The target is the large ribosomal subunit protein eL20 from Candidatus Nanopusillus sp.

Target sequence: MDKKVFRIKGVIVKRKLLRPKIKKEGLPTYRRVVITFERELVAVNEKDALEKIYSLYGGIHRVKRFQIKIKEIKEVPIEEVKDLQLKKFLLAIQNGEI

Starting nanobody, numbered sequentially along the chain: QVKLEESGGGLVQAGGSLRLSCAASERTTSIAEMAWFRQAPGAEREFVAVILVSSGSTYYADSVKGRFTISRDNAKVTVYLQMNNLKREDTAVYFCAVDEFIGLSDNWDDYDYWGQGTQVTVSS

Co-folded model of the target and the binder:
């Protein structure tokens, strides 16, 4: 399987527990915190890229899968990679430098 | 909100072909993936195929690989299912489904918007 670079865009939806009194029938509401993300990573296909995104945010940020909303997955050529460290690494491999 | 209307079902002989269409209308929600499911009498809805809107990438259930092709019309929000070499086991109600987000899920519970279905009957 050939590895490719994917750019994944989406949002992580978090809720902060707040207790504003809205009205007599208004139970406590939560504040929605929407964090946009864009990540570039190496994967063999879109399904592999999805699993890597879920693992990335689930492991470090304690974000559950249903909180991660993926809007776009695109394959990008090395020349169009925005993540400079990733791009340098990939070009070094391509050129036989590491 | 999305309204989905399937068409193209009918009666066909084994070995024949049908092309299903599903048009999305009354859209206030973006659509990131579009899928087909099917349901035989007494069974749960079974995943058939899914297409990503942004890339056009497709994924298929093993039972239909090589025989069915999912595609879409970029100018319209319409998804198609070309069904070739139809078998008696393909007899089912076919549903289209859409999701605002990419999940590439074969689980019908993960799709929020559904059409009413179109019957496909494959005769011997």
């Amino acid at each position: 399987m050939d590895k490719k670079v994917f750019r994944i865009k989406g949002v992580i939806v978090k809720r902060k527990l707040l207790r504003p009194k809205i009205k007599k029938e208004g139970l406590p509401t939560y504040r929605r915190v929407v964090i946009t993300f864009e990540r570039e990573l190496v994967a063999v296909n879109e399904k592999d890229a999805l699993e890597k995104i879920y693992s990335l945010y689930g492991g470090i940020h304690r974000v559950k899968r249903f909180q991660i909303k993926i809007k776009e997955i695109k394959e990008v050529p090395i020349e169009e990679v925005k993540d400079l460290q990733l791009k340098k690494f990939l070009l070094a491999i391509q050129n036989g430098e590491i | 909100q999305v309204k989905l209307e399937e068409s193209g079902g009918g009666l066909v002989q084994a070995g024949g072909s049908l092309r299903l269409s599903c048009a999305a209308s009354e859209r206030t929600t973006s659509i990131a993936e579009m899928a087909w499911f099917r349901q035989a009498p007494g069974a749960e809805r079974e995943f058939v195929a899914v297409i990503l809107v942004s890339s056009g990438s497709t994924y298929y259930a093993d039972s239909v690989k090589g025989r069915f092709t999912i595609s879409r019309d970029n100018a319209k929000v319409t998804v198609y299912l070309q069904m070739n070499n139809l078998k008696r086991e393909d007899t089912a109600v076919y549903f289209c489904a859409v999701d605002e987000f990419i999940g590439l899920s074969d689980n019908w519970d993960d799709y929020d918007y559904w059409g009413q279905g179109t019957q496909v009957t494959v005769s011997s």

All structures and binding changes described here are predictions from computation, not experimental observations.

Round 1 makes the mutation S57I in the binder's CDR2, and predicted binding is much weaker. The serine forms a hydrogen bond with the target's E46, whereas the isoleucine variant cannot be placed on the target with confidence. Isoleucine has no hydroxyl and is bulkier, so it probably puts hydrocarbon where the glutamate needs a polar partner. The starting design remains the parent sequence, the best design so far and the one on which the next mutations are made.

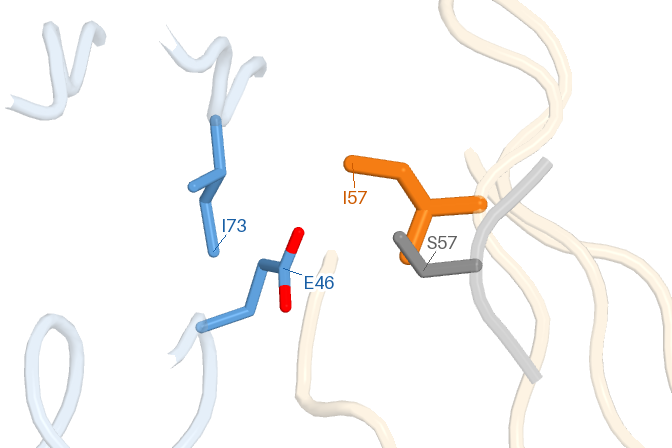
S57I is shown near the target's E46 and I73, with the old side chain in gray, the new one in orange and target residues in blue. Each close-up shows one of several predicted models, with close polar atoms joined by dashes; the text goes by what most predictions agree on, which may be fewer bonds.

Round 2 tries Y59D, also in CDR2, and the design ranks worse. The tyrosine is another hydrogen-bond partner of the target's E46, and with aspartate the model finds no reliable binding arrangement. Aspartate is much shorter, lacks the ring and brings a negative charge toward a glutamate, any of which could contribute. The mutation is dropped.

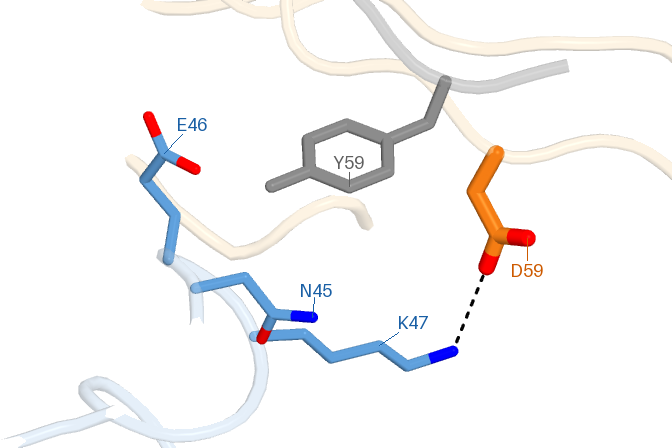
Y59D is shown with the target's N45, E46 and K47.

In round 3, A32K in CDR1 is paired with D109E in CDR3, and the design is predicted to bind better. Binder position 32 only grazes the target's K71, as either alanine or lysine, and position 109 has no lasting contact with the target in either form. The contacts do not explain the gain, and neither mutation can be credited alone. Both enter the parent sequence.

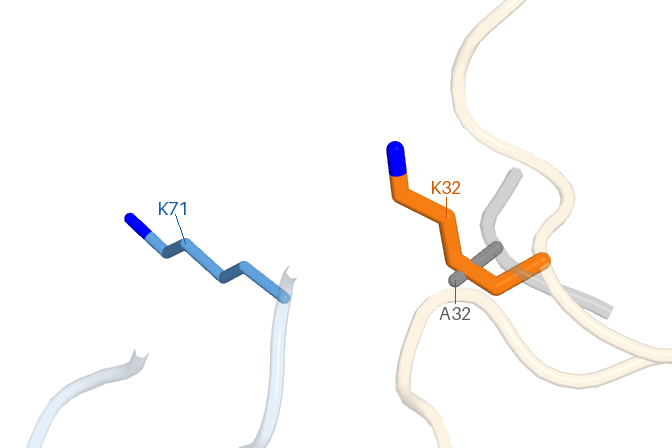
A32K is shown beside the target's K71.

Round 4 introduces I102K in CDR3, with a strongly negative predicted effect. The isoleucine rests against the target's L50, I70, E72 and I73, and its backbone forms a hydrogen bond with the backbone of I70. It thus sits where a target helix meets a strand, on a largely hydrophobic patch. The lysine variant has no dependable placement, plausibly because burying a charged group there is costly. The parent sequence keeps I102.

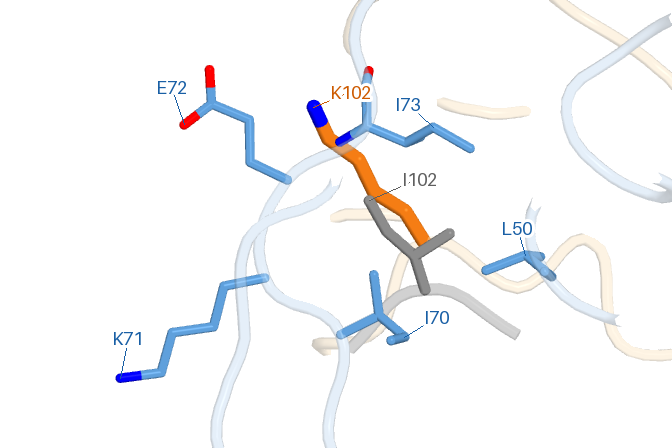
I102K, laid onto the earlier design's pose, is shown with the target's L50, I70, K71, E72 and I73.

Round 5 combines S54W in CDR2 with F101W in CDR3, and the result ranks far worse. In the parent sequence, S54 lightly brushes the target's I73, while F101 lies against the target strand at K69, I70 and K71. With both tryptophans, the position of the binder becomes uncertain. The large rings may crowd the interface, although the pair does not reveal which one is responsible. Neither is kept.

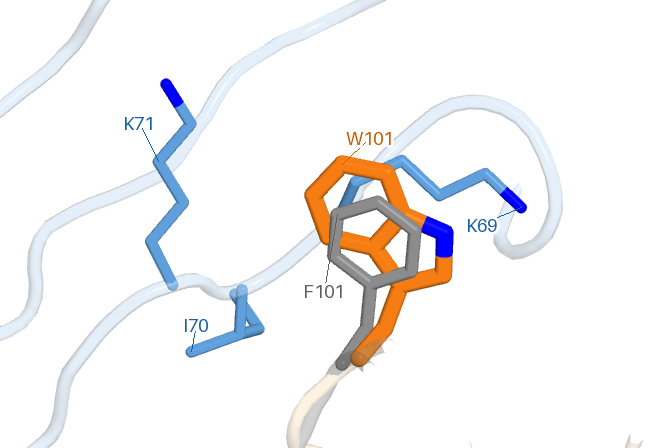
F101W is shown with the target's K69, I70 and K71.

Round 6 brings together Y59W and I102V, and predicted binding is essentially unchanged. Tryptophan at binder position 59 gives up the hydrogen bond to the target's E46, but keeps contact with K47 and also reaches N45. Valine at 102 loses contact with the target's E72 while retaining L50, I70, I73 and the backbone hydrogen bond. Both mutations preserve the general character of the side chain, a large aromatic and a branched hydrophobe, which may be why the pair is tolerated. The parent sequence stays as it is.

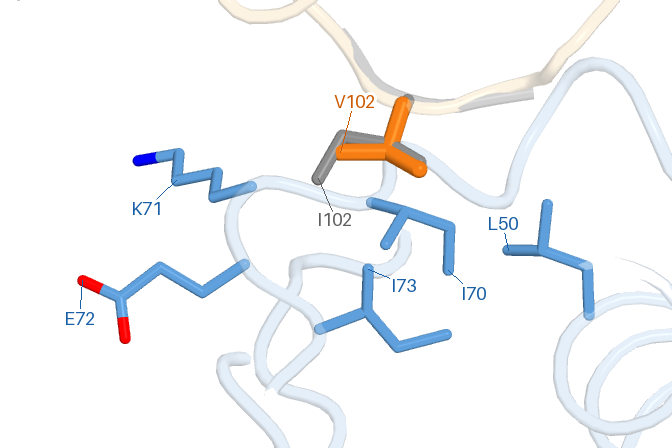
I102V is shown among the target's L50, I70, K71, E72 and I73.

Round 7 makes T58G in CDR2, and predicted binding is stronger. Neither threonine nor glycine holds a steady contact with the target, but the neighboring binder residue Y59 gains a hydrogen bond to the backbone of the target's E46. Glycine allows backbone angles that threonine disfavors, so it may let the tyrosine settle into a better position. A residue can therefore matter without itself touching the target. T58G joins the parent sequence.

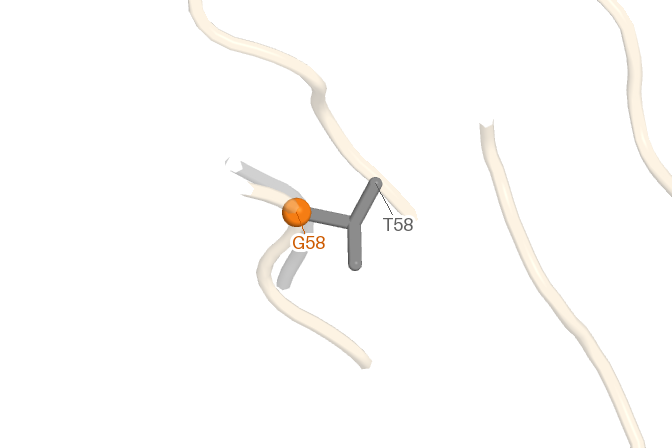
T58G is shown alone, as no target residue is close enough to be drawn.

With Y59K and F101L in round 8, the design is predicted to bind much worse. The binder's Y59 now lies against the target's N45 and K47 and hydrogen-bonds to both the side chain and backbone of E46, while F101 contacts the target's K69. The variant loses both rings and yields no trustworthy complex. Lysine could in principle pair with glutamate, but it offers no flat packing surface and would sit near the positive K47. The two effects cannot be separated, and both mutations are discarded.

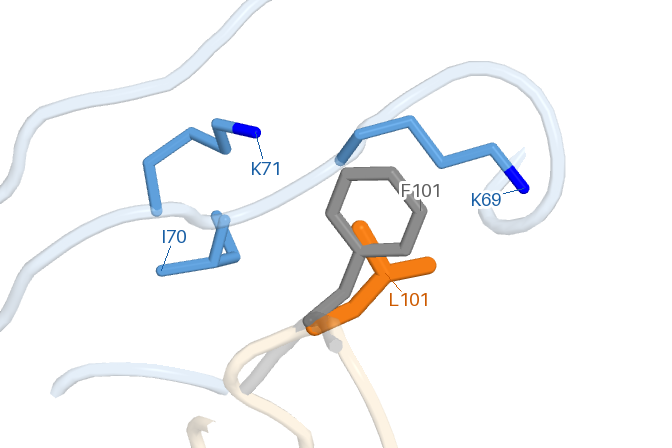
F101L, laid onto the earlier design's pose, is shown with the target's K69, I70 and K71.

Round 9 tests F101V with I102V, and the predicted effect is strongly negative. In the parent sequence, these adjacent CDR3 residues cover the target strand from K69 to I73, with I102 also reaching L50. The double valine variant is not confidently docked. Shrinking both side chains probably removes too much packing surface. Since I102V was tolerated alongside Y59W, suspicion falls on F101V or the combination, though the parent sequence has changed since then. Neither mutation is retained.

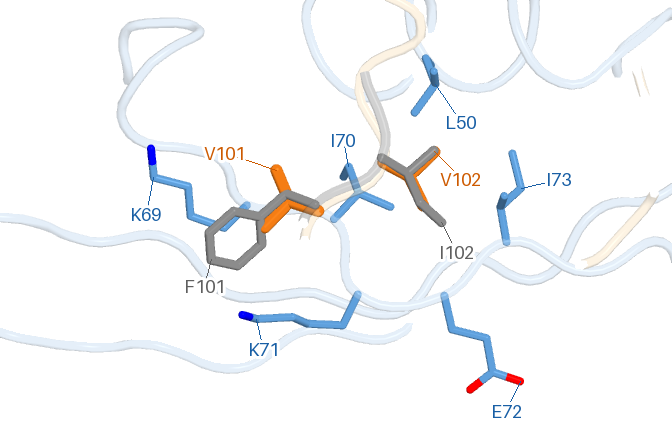
I102V and F101V are shown with the target's L50, K69, I70, K71, E72 and I73.

Round 10 pairs Y59H with I102V and ranks far worse. Histidine makes no persistent contact with the target, so the tyrosine's interactions with N45, E46 and K47 are gone. Valine keeps the target's L50, I70 and I73 and the backbone hydrogen bond, but loses K71 and E72. Comparison with round 6 suggests that a small ring at binder position 59 lacks the reach of tyrosine or tryptophan, although T58G also differs between those variants. The parent sequence is unchanged.

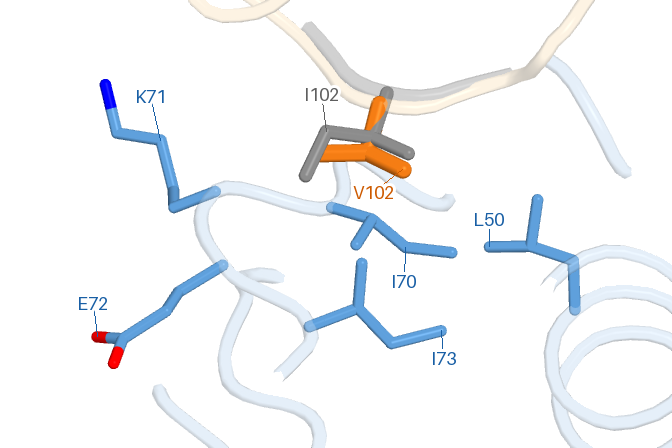
I102V is shown against the target's L50, I70, K71, E72 and I73.

In round 11, S55Y in CDR2 accompanies I102V, and predicted binding is far weaker. In the parent sequence, S55 forms a hydrogen bond with the target's E46, and I102 fills the patch around the target's L50, I70 and I73. The variant has no well-defined position on the target. Tyrosine retains a hydroxyl but holds it much farther from the backbone, probably too far to stand in for serine. The valine may add to the loss, and both mutations are left behind.

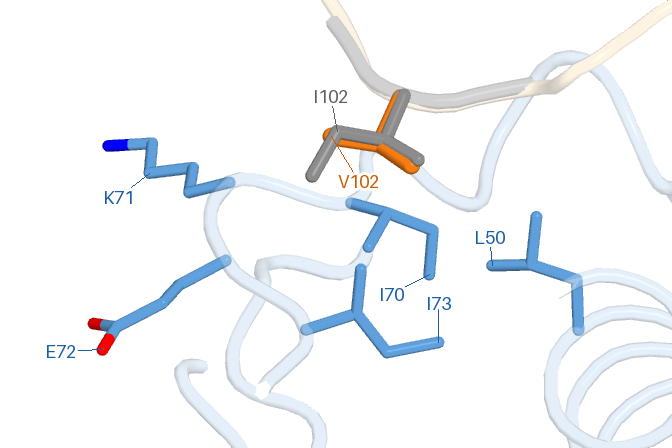
I102V is shown with the target's L50 and the strand residues I70, K71, E72 and I73.

Round 12 makes I102N alone, and the design is predicted to bind far worse. The isoleucine contacts the target's L50 and the stretch from I70 to I73, whereas the asparagine variant gives no credible complex. Asparagine is uncharged and fairly close to isoleucine in size. Taken with I102K, this suggests that the patch needs a nonpolar side chain, and that merely avoiding charge is not enough. Isoleucine stays.

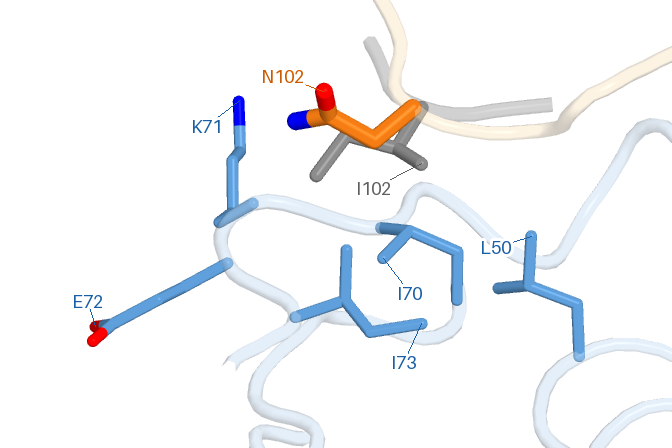
I102N is shown with the target's L50, I70, K71, E72 and I73.

Round 13 combines S57K with L104N, and the variant ranks much worse. The binder's S57 hydrogen-bonds to the target's E46, while L104 in CDR3 leans on the target helix at E46, K47 and L50. After the mutations, the model cannot settle on an arrangement. Lysine may be too long for the serine's role, and asparagine is a poor match for a leucine and the hydrocarbon stems of charged residues. Either could account for the loss, and neither is carried forward.

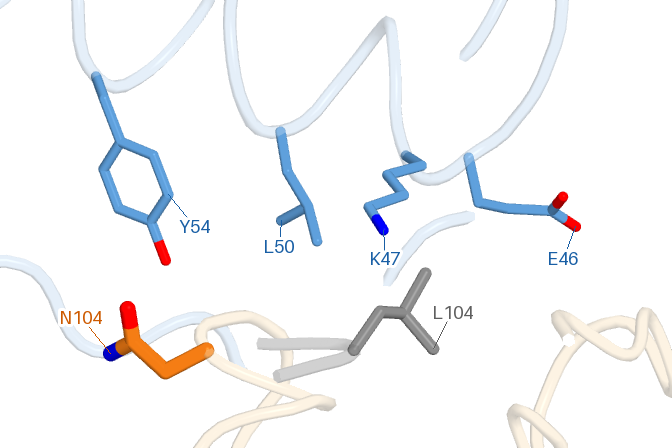
L104N, laid onto the earlier design's pose, is shown with the target's E46, K47, L50 and Y54.

Round 14 introduces F101M, and the predicted effect is negative. Methionine still contacts the target's K69, as phenylalanine does, but the neighboring binder residue I102 loses its backbone hydrogen bond to the target's I70. The rigid phenyl ring may help hold CDR3 against the strand in a way that a flexible side chain does not. Keeping a residue's own contact is evidently not enough, and F101 is retained.

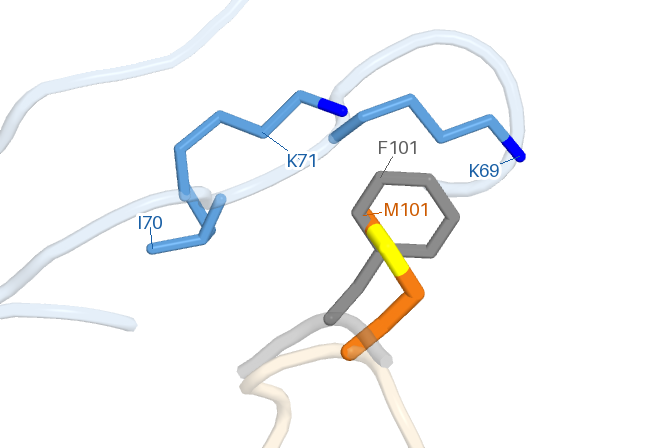
F101M is shown beside the target's K69, I70 and K71.

For round 15, the mutations are S54K and F101V, and predicted binding is much weaker. The binder's S54 only skims the target's I73 and F101 rests on the target's K69, while the variant cannot be positioned reliably. A second poor result with F101V fits a need for phenylalanine's broad face, but the lysine at 54 may also be harmful. Both mutations are set aside.

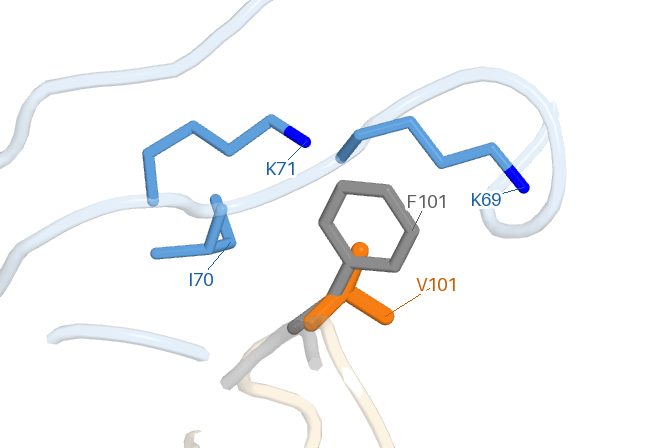
F101V is shown with the target's K69, I70 and K71.

Round 16 makes S57G and Y59K, with a large negative predicted effect. Both original side chains hydrogen-bond to the target's E46, and the tyrosine also contacts N45 and K47. No convincing complex emerges for the variant. Two hydroxyl partners of the glutamate are removed at once, and a positive charge apparently does not make up for them. The parent sequence keeps S57 and Y59.

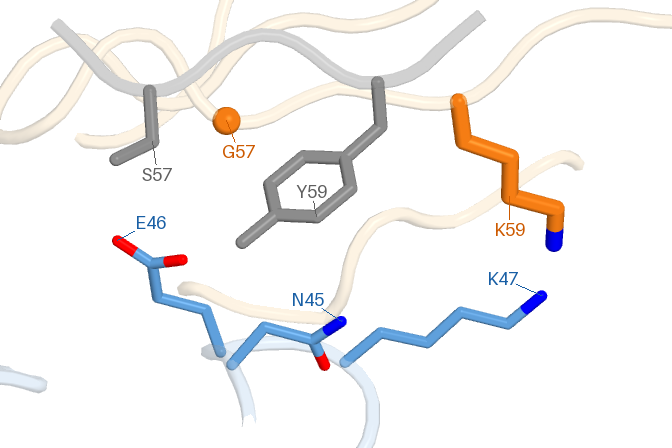
Y59K and S57G are shown with the target's N45, E46 and K47.

Round 17 pairs D99A with G103S, both in CDR3, and the design ranks better. Binder position 99 has no consistent target contact before or after, and position 103 makes only glancing contact with the target's L50 and Y54 as either glycine or serine. The contacts leave the gain unexplained. A change in the loop's preferred shape is possible, but neither mutation is tested alone. Both are kept.

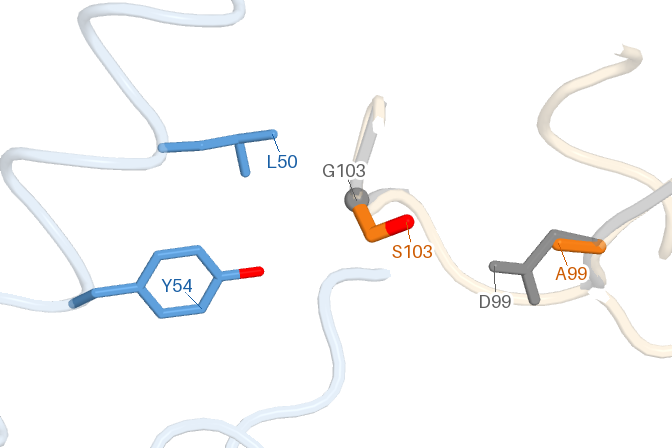
G103S and D99A are shown with the target's L50 and Y54.

The best design overall carries A32K, T58G, D99A, G103S and D109E. It is predicted to bind far better than the starting nanobody, and its modelled interface is moderately confident.

Final sequence: QVKLEESGGGLVQAGGSLRLSCAASERTTSIKEMAWFRQAPGAEREFVAVILVSSGSGYYADSVKGRFTISRDNAKVTVYLQMNNLKREDTAVYFCAVAEFISLSDNWEDYDYWGQGTQVTVSS

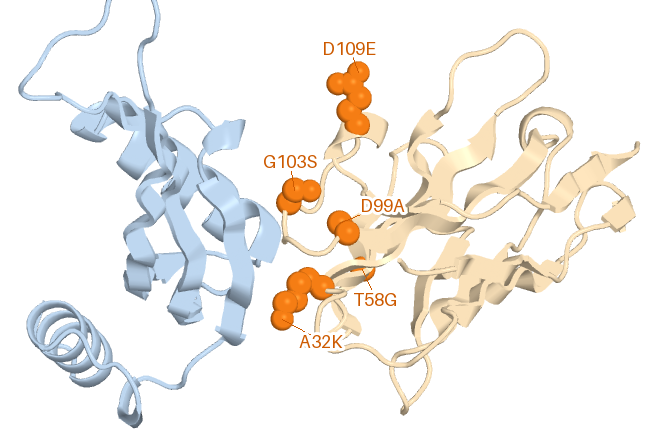
The whole final complex is shown with the target in pale blue, the binder in pale orange and the side chains that differ from the start as orange spheres.

Against this target, the predictions favor a polar CDR2 gathered around the target's E46. The binder's S55 and S57 supply small hydroxyl side chains, with L52 resting against the same glutamate. Position 59 appears to need a large aromatic to reach the target's N45 and K47. Tyrosine also hydrogen-bonds to E46, aided by glycine at 58, while tryptophan is tolerated in the one pairing tried.

In CDR3, the predictions favor hydrophobic side chains. Phenylalanine at 101 lies against the target's K69 and K71. Isoleucine at 102 fills the patch formed by the target's L50, I70 and I73, contacts E72 and makes a backbone hydrogen bond to I70. Leucine at 104 covers the target helix at E46, K47 and L50.

The changes to avoid are polar or charged residues at binder position 102, short or charged residues at 59, and loss of the serine at 57 or the phenylalanine at 101. Bulky residues at 54 and 55 and a polar one at 104 also look unfavorable, though they are tested only in pairs. The predicted gains come from leaving the main contact residues intact and changing positions that touch the target lightly or not at all.